The starting design was a helical minibinder of 93 residues, set against a TRAM domain-containing protein from Candidatus Saccharibacteria.

Target: MENIILIISSIILIESTYLFWKNINKNSYKKIQNPILVDTSVLIDGRIIDVARSGFIMQPLTIPRSVIGELQYLADQADSEKRSRARHGLDNVSLLQHMPGVEVIILGDGSKADEGVDERLLKLAKQYNGVICTIDYNLNKVAQVESIKVLNINDLAMGLRMAYLPGERINLELTQKGQDASQAVGHLRDGTMVVVENASKMIGREVEVEFIRSLQTAAGKMMFAKVVNNHDDKPRPFKESGFNKNKPHRNNKRTSFNNHQRQKKSRSQDSEQDLINLVNRQD

Starting binder: SKRRKAYKKYRKAAKKAEKLLPNLNKSLRKAMKLYKAMPDDPPEDELKPLLQKAELDAFYVIAYIEASPPNEEYEKLSNELVEIFRAIQEALQ

Predicted complex (target, then binder):
Amino acid sequence: MENIILIISSIILIESTYLFWKNINKNSYKKIQNPILVDTSVLIDGRIIDVARSGFIMQPLTIPRSVIGELQYLADQADSEKRSRARHGLDNVSLLQHMPGVEVIILGDGSKADEGVDERLLKLAKQYNGVICTIDYNLNKVAQVESIKVLNINDLAMGLRMAYLPGERINLELTQKGQDASQAVGHLRDGTMVVVENASKMIGREVEVEFIRSLQTAAGKMMFAKVVNNHDDKPRPFKESGFNKNKPHRNNKRTSFNNHQRQKKSRSQDSEQDLINLVNRQD
Amino acid sequence: SKRRKAYKKYRKAAKKAEKLLPNLNKSLRKAMKLYKAMPDDPPEDELKPLLQKAELDAFYVIAYIEASPPNEEYEKLSNELVEIFRAIQEALQ
């Protein structure tokens, strides 16, 4: 009952946060038969380079001159961080133009979009029966309302889902504390959060981690991992641990020696495992 | 009994979601205050940790709601939080 008041007040705050967030978003426009129109957000992001290099883009990438103009404007007048990202975006245009097997067309729609790049992209997409390539959330939503197809690299990344299996290892920069005071959090390249156990002392560092489990929700996937101790890095006998050859034990490794001591999990770790089981529908 | 233990976990998830909401709201209010103070040049160094905290808290609230007994108001809140979560991630890029 008291909880209804909390929920309602949270909805009000979240609604005002949504309106606030709306004030930060913008951009859109095209001339060729069925073109793929590239937005500034995609060029700044840069993942289009890897997508194109992999051979997944068989149509010409069409970059409106007004998109290039916006990048140039940001490169000259934005704050230091945005200038650097805009210049990176311009470098990515050049990379695409010189990439073997990829055709890039610069569409001469004018060096400036008075109505805004987002509106221009929408108009060009309608005019040339094209699609818009963007990672901008608002442009994506507006295009959907106007029945314009969007190629969103964030959606591609989520659809590909990182196939990191338990036991796989990656280097990860830890940037913040997790829900438990002993946990730290980092992000994979696709934005997926990784919660690393017993790593709070390593926040601010890049550490090697080993994936344990994942948690899937409507918001996406969160990964859980542990820190790899380099001193324990005898090449993990992927399997073996001697389990095969007559090593009937599967868990008698070194550091684990003795150490077969069942480490007591904290109550928060047990709670978190229960959450994972309930959400992933595992009993 | 197993049934009793499962029911307790279910209720605990709802309580966890409710416990996290004030933290999420606090981070969002602070972030909005910073944007309102400098709308033309938001202080990214101060915003980033607030948005990162909100990102984490929003994900856990969504997860705990999904693990909670069915509730129409929770479902509405969760749908809105998914939108906010995506907006936060876009802002952090």
């Amino acid at each position: 009952m008291e909880n209804i008041i909390l929920i309602i007040s949270s909805i009000i705050l979240i609604e005002s946060t949504y309106l606030f967030w709306k004030n930060i978003n913008k951009n859109s426009y095209k001339k060729i038969q069925n073109p793929i129109l590239v937005d500034t957000s995609v060029l700044i992001d840069g993942r289009i380079i890897d997508v194109a290099r992999s051979g997944f883009i068989m149509q010409p990438l069409t970059i409106p001159r007004s998109v290039i103009g916006e990048l140039q404007y940001l490169a000259d007048q934005a704050d230091s961080e945005k200038r650097s990202r805009a210049r990176h975006g311009l470098d990515n245009v050049s990379l695409l133009q010189h990439m073997p097997g990829v055709e890039v067309i610069i569409l001469g729609d004018g060096s400036k979009a008075d109505e805004g790049v987002d509106e221009r992209l929408l108009k060009l997409a309608k005019q040339y029966n094209g699609v818009i390539c963007t990672i901008d959330y608002n442009l994506n939503k507006v295009a959907q309302v106007e029945s314009i197809k969007v190629l969103n690299i964030n959606d591609l990344a989520m659809g590909l889902r990182m196939a990191y299996l338990p036991g796989e290892r990656i280097n990860l920069e830890l940037t913040q504390k997790g829900q438990d005071a002993s946990q730290a959090v980092g992000h994979l390249r696709d934005g997926t959060m990784v919660v690393v156990e017993n790593a709070s002392k390593m926040i601010g560092r890049e550490v090697e981690v080993e994936f344990i489990r994942s948690l899937q929700t409507a918001a996406g996937k969160m990964m859980f991992a542990k820190v790899v101790n380099n001193h324990d890095d005898k090449p993990r006998p992927f399997k073996e641990s001697g389990f095969n050859k007559n090593k009937p034990h599967r868990n008698n490794k070194r550091t684990s020696f003795n150490n077969h001591q069942r480490q007591k999990k904290s109550r928060s770790q047990d709670s978190e495992q229960d959450l994972i089981n309930l959400v992933n529908r595992q009993d | 009994s197993k049934r009793r233990k499962a029911y307790k976990k279910y209720r605990k998830a709802a309580k966890k979601a409710e416990k996290l909401l004030p933290n999420l709201n606090k981070s969002l209010r602070k972030a909005m205050k910073l944007y309102k103070a400098m709308p033309d040049d938001p202080p990214e160094d101060e915003l980033k940790p607030l948005l990162q905290k909100a990102e984490l808290d929003a994900f856990y609230v969504i997860a705990y709601i999904e693990a909670s007994p069915p509730n129409e108001e929770y479902e509405k809140l969760s749908n809105e939080l998914v939108e906010i979560f995506r907006a936060i991630q876009e802002a952090l890029q």

All structures and binding outcomes here were predicted, not measured.

The binder's third helix lay across the target's strands and loops. Binder F59 nestled among target M193, L215, M222 and the loop from T217 to G220, flanked by binder L56 and Y60. Binder E55, D57 and E66 hydrogen-bonded to target H187, Q179 and the backbone of A218, respectively. From the fourth helix, V82 and F85 rested on target A219. The binder also touched the target's N-terminal stretch and its helix around L275.

The first mutant combined Y35->V and E66->N, and the modelled interface held level. Position 35 gave up its contact with target F20, while N66 left target T217 but kept the hydrogen bond to the A218 backbone and added one to Q282. The pose shifted, and neither swap was kept.

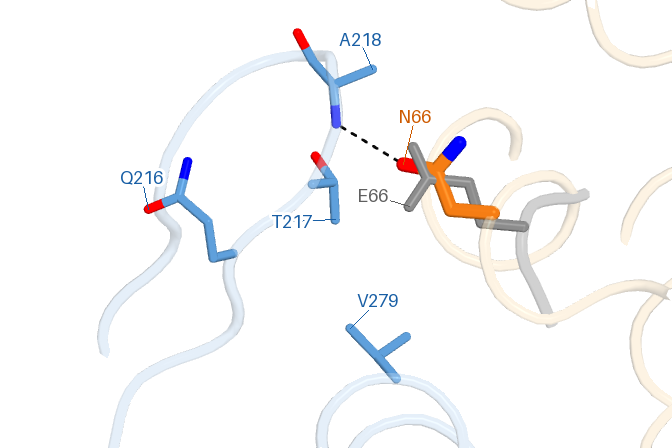
E66->N beside target T217, A218 and V279, with the old side chain gray, the new one orange and target residues blue. These views use one predicted model apiece and draw its polar contacts as dashes; a bond that most other predictions lack is treated as absent in the text.

With D41->E and A87->E, the modelled interface improved. Loop position 41 had no lasting target contact either way, and position 87, in the fourth helix, lost its contact with target W21. The binder settled differently, but these contacts did not explain the gain. This mutant became the best design so far.

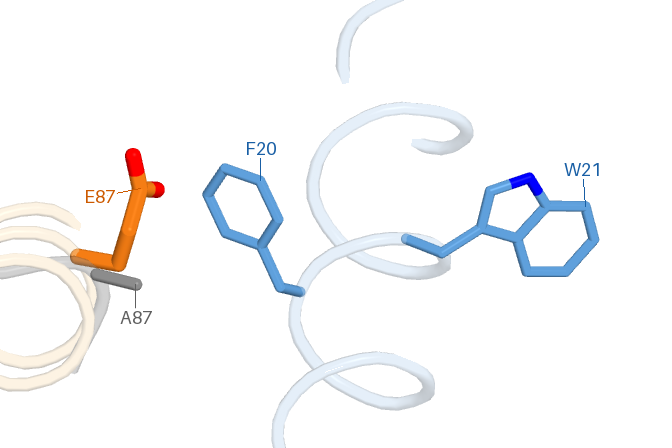
A87->E with target F20 and W21.

Next came S27->P, Q52->E and S78->K, which improved the modelled interface. P27, in the second helix, newly grazed target Q179 and S271. E52 kept glutamine's contact and backbone hydrogen bond with target Q176, and position 78 still had no steady partner. The pose moved, costing binder K9 its salt bridge to target D274 and binder K16 its hydrogen bond to S271. No swap could be credited alone, and all three were carried forward.

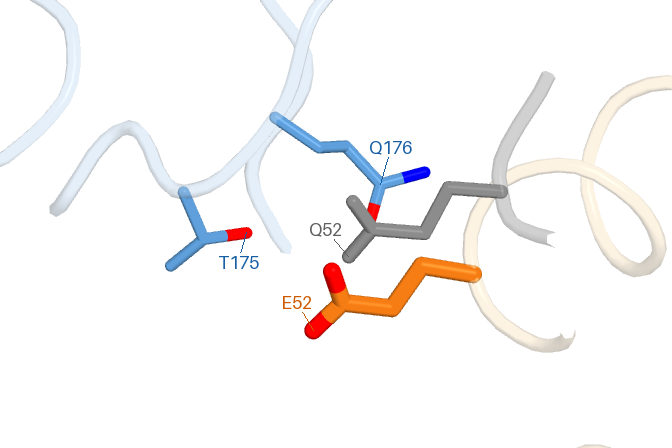
Q52->E next to target T175 and Q176.

Under P27->F, E55->G and Y60->D, the modelled interface deteriorated sharply, leaving no reliable pose. Glycine removed the side chain that had bonded to target H187 and leaned on M193. Aspartate replaced a ring that had covered target Q179 and M222, and may have put negative charge near E272. Either change, or the added bulk at 27, could have contributed.

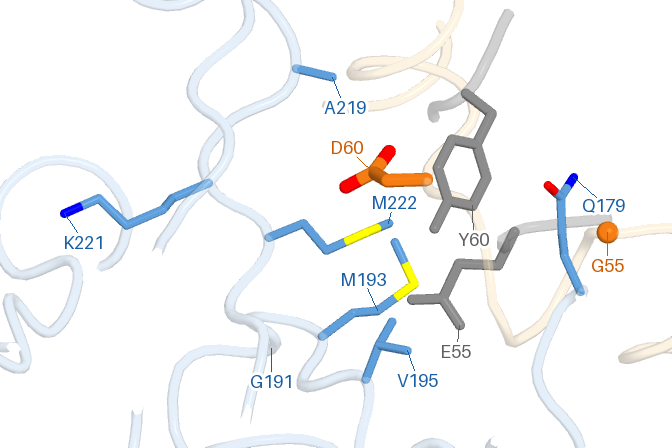
Y60->D and E55->G, overlaid on the earlier pose, with target Q179, M193 and M222.

The swaps L56->I and I62->V left the modelled interface about where it was. I56 kept target G178 and reached V185 but let go of Q179, M193 and M222, while V62 sat against target A219. Binder D57 lost its hydrogen bond to Q179. Modest aliphatic changes appeared tolerable here, but were not adopted.

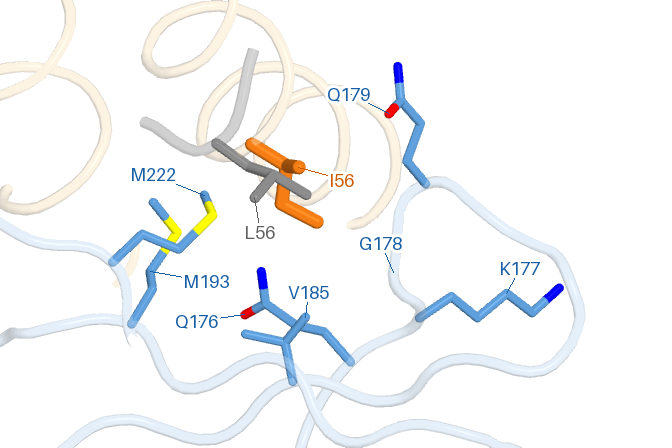
L56->I among target G178, Q179, V185 and M193.

When Y60->F was paired with F85->N, the modelled interface deteriorated badly. F60 still lay on target Q179 and M222 and added L275, but had no hydroxyl to offer E272. Small, polar N85 hardly reached target A219 and abandoned M193. Binder E55 and Q89 also lost their hydrogen bonds, suggesting wider loosening, and the best design so far stood.

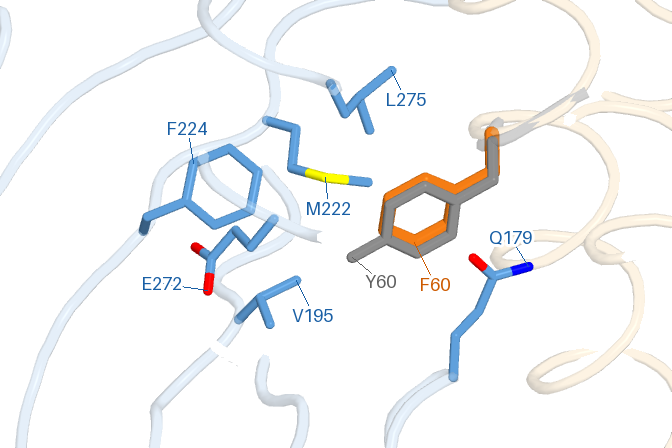
Y60->F with target Q179, M222, E272 and L275.

A mutant carrying P27->A and A63->S showed a steep deterioration of the modelled interface. A27 lost proline's light contacts, and position 63 moved from target L215 to L275 as the pose changed. Binder V82 came off target A219, though the first helix gained contacts. A hydroxyl may have suited this leucine-lined spot poorly, but the loss of proline could also have mattered.

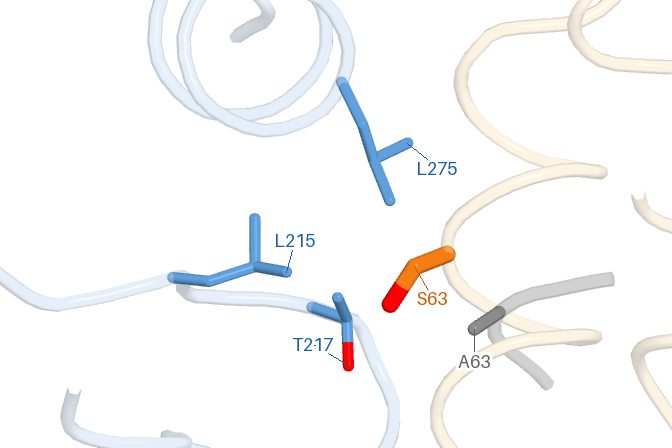
A63->S near target L215, T217 and L275, with the old binder overlaid on the new pose.

After L56->Y and F59->W, the modelled interface deteriorated greatly. W59 kept most of phenylalanine's neighbours and even hydrogen-bonded to the backbone of target G220, but Y56 lost G178 and M193. The binder shifted, and its Y60 came away from target Q179 and M222. Two enlarged side chains plausibly crowded a site that was already filled.

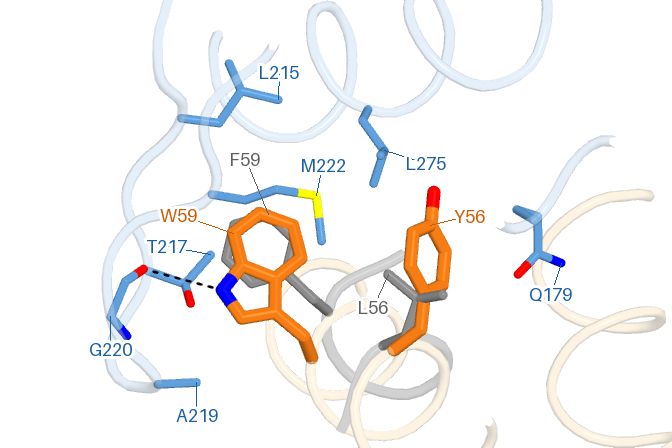
F59->W and L56->Y with target Q179, L215, G220 and M222.

Combining K26->A, K53->R and E66->L made the modelled interface deteriorate severely, and no dependable pose emerged. K26 had had no steady target contact, and K53 had only brushed target Q179. E66 had bonded to the backbone of target A218, which a leucine side chain cannot do, making that swap a reasonable suspect.

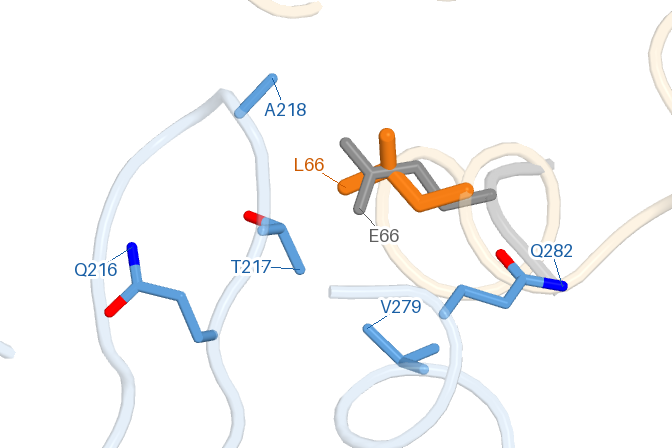
E66->L, overlaid on the earlier pose, beside target T217, A218 and Q282.

For I62->R with A67->G, the modelled interface deteriorated heavily, and the binder could not be placed with confidence. I62 had skimmed target T217 and A219, and A67 had skimmed L278, V279 and Q282. Arginine may have been too long or too charged beside the loop, while glycine tends to destabilize a helix.

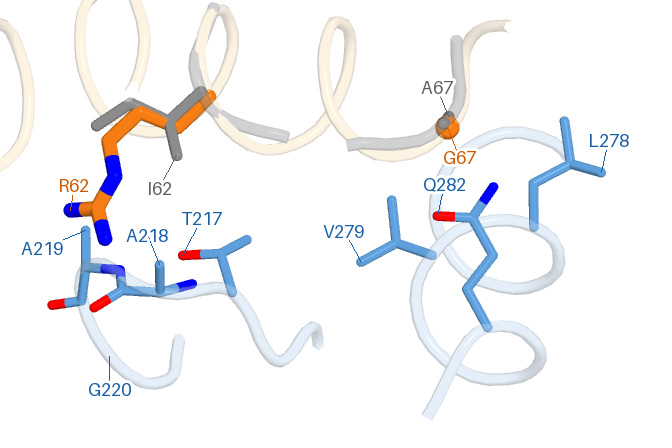
I62->R and A67->G, overlaid on the earlier pose, with target T217, A219, L278 and V279.

L56->R and A63->P together brought a major deterioration of the modelled interface, with no trustworthy pose. Arginine introduced a charge where leucine had met target M193 and M222. Proline, replacing the alanine on target L215, probably distorted the third helix, since it cannot donate a backbone hydrogen bond.

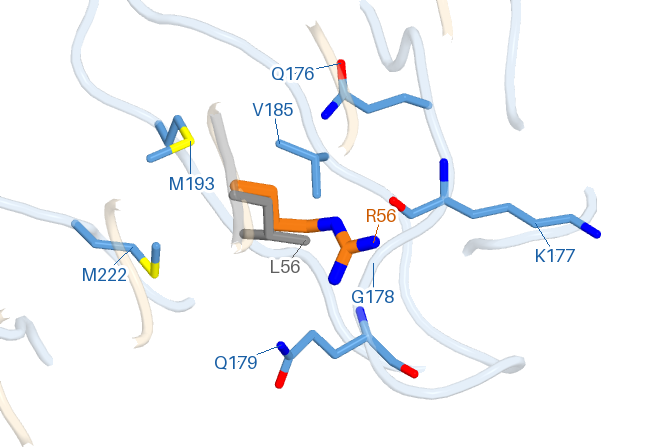
L56->R, overlaid on the earlier pose, among target G178, Q179, M193 and M222.

Another mutant joined K53->Y to E66->T. Its modelled interface deteriorated drastically, and its placement was uncertain. Tyrosine put a bulky ring where lysine had just reached target Q179. Threonine, though polar, is short and branched, and may have missed the target A218 backbone that both glutamate and asparagine had reached. Positions 53 and 66 had again changed together, so their effects could not be separated.

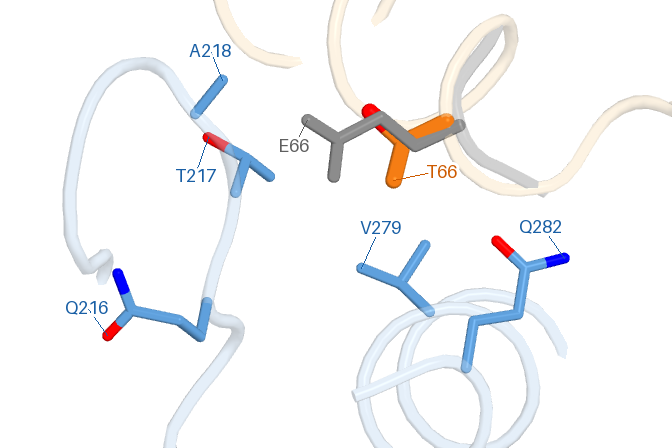
E66->T, overlaid on the earlier pose, near target T217, A218 and V279.

With E52->Q and E75->Q, the modelled interface was essentially unchanged. Q52 met target Q176 just as glutamate had, through a close contact and a backbone hydrogen bond, and position 75 stayed clear of the target. This suggested that a negative charge at 52 mattered little. Both glutamates stayed.

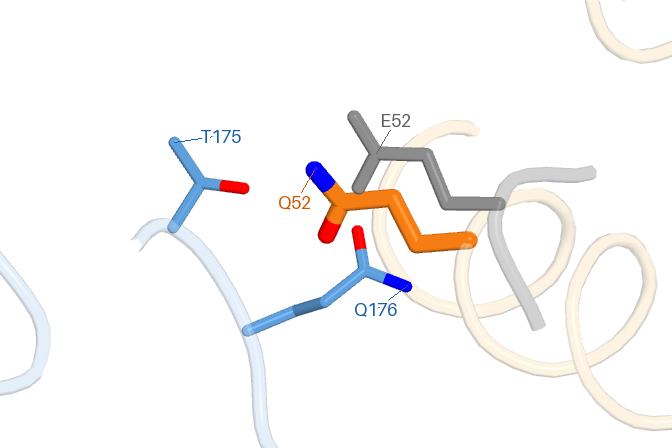
E52->Q beside target T175 and Q176.

The trio E52->K, L56->F and Y64->F caused the modelled interface to deteriorate markedly. K52 preserved the contacts with target Q176, and F64 lost tyrosine's slight touch on target L275. F56 kept all of leucine's partners and added target V185 and V195, yet the pose shifted. More neighbours did not mean a better predicted fit, perhaps because the ring displaced the helix, though the charge reversal could also have contributed.

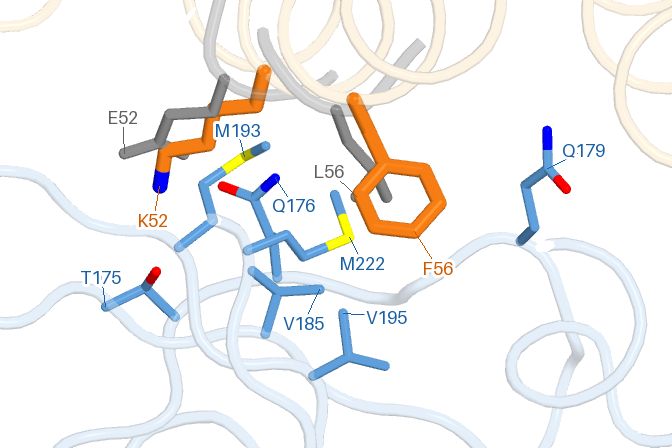
L56->F and E52->K with target Q176, V185, M193 and V195.

Following A31->Q, D57->Q and A63->V, the modelled interface deteriorated so far that no credible pose remained. The first two swaps lengthened side chains beside target Q179, which A31 had grazed and D57 had hydrogen-bonded. Valine added a branch where alanine had fitted against target L215, so crowding at either site was possible.

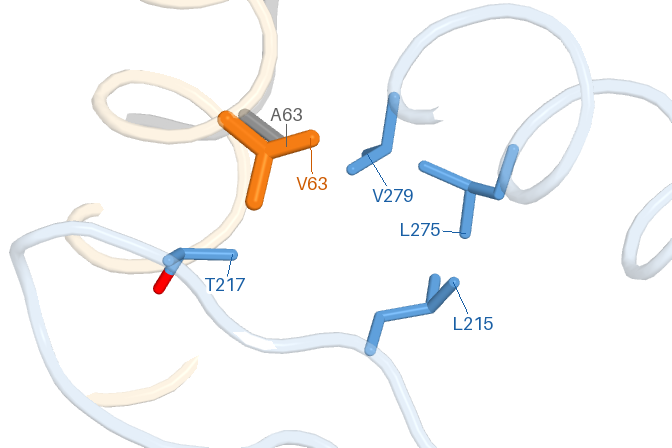
A63->V with target L215, T217, L275 and V279.

The pair L34->N and I84->V improved the modelled interface. Neither position, in the second and fourth helices respectively, had steady target contact before or after, so direct contacts offered no explanation. An indirect effect on how the binder's helices sat together was conceivable. Both swaps were kept.

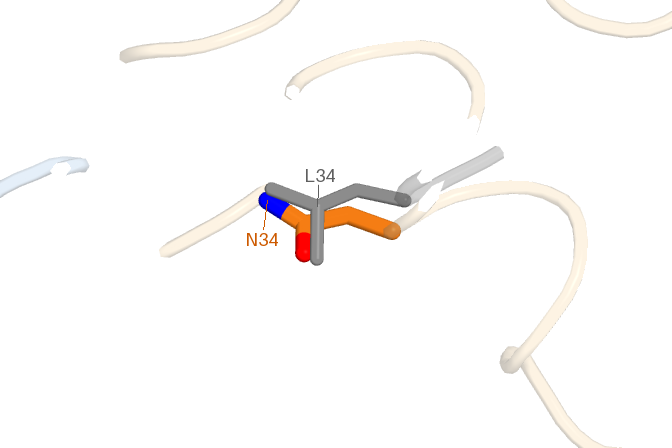
L34->N, with no target residue close enough to be drawn.

That mutant was the best design overall, with a confidently predicted interface far better than the starting one. It carried S27->P, L34->N, D41->E, Q52->E, S78->K, I84->V and A87->E.

Final binder: SKRRKAYKKYRKAAKKAEKLLPNLNKPLRKAMKNYKAMPDEPPEDELKPLLEKAELDAFYVIAYIEASPPNEEYEKLKNELVEVFREIQEALQ

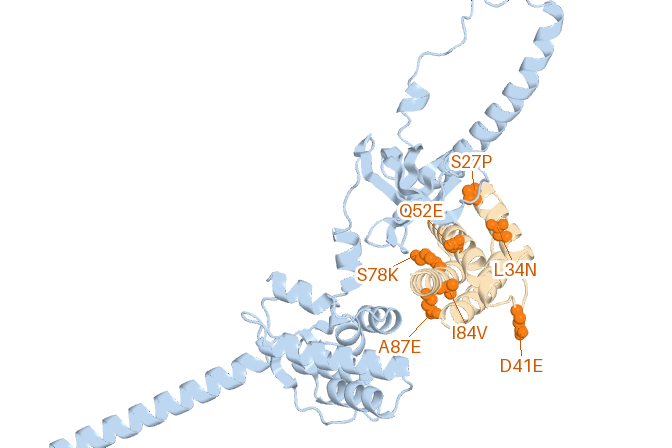
The whole final complex, with the target pale blue, the binder pale orange and the side chains that differ from the start as orange spheres.

For this target, the predictions favored a binder centred on its third helix, with F59 among target M193, L215, M222 and the loop around A219. They favored a medium aliphatic side chain at 56, a tyrosine at 60 that could both cover target M222 and bond to E272, and small alanines at 63 and 67 facing the target's leucines. Binder V82 and F85 completed the hydrophobic contact over target A219.

Around that core, the preferred design used polar side chains: binder E55 to target Q176 and H187, D57 to Q179, Q89 to the G191 backbone, and E66 to the A218 backbone, where asparagine had also served in the starting background. In the second helix, P27 met target Q179 and L275, and K30 formed a salt bridge with target D180. The early contacts with the target's N-terminal stretch appeared dispensable.

The predictions disfavored mutants with rings or charge at 56, any tested replacement of A63, leucine or threonine at 66, glycine or proline in the third helix, or loss of Y60 or F85. Since swaps always came in groups, these were patterns rather than isolated effects. Every predicted gain came from changes at the rim or away from the interface, with the core residues left intact.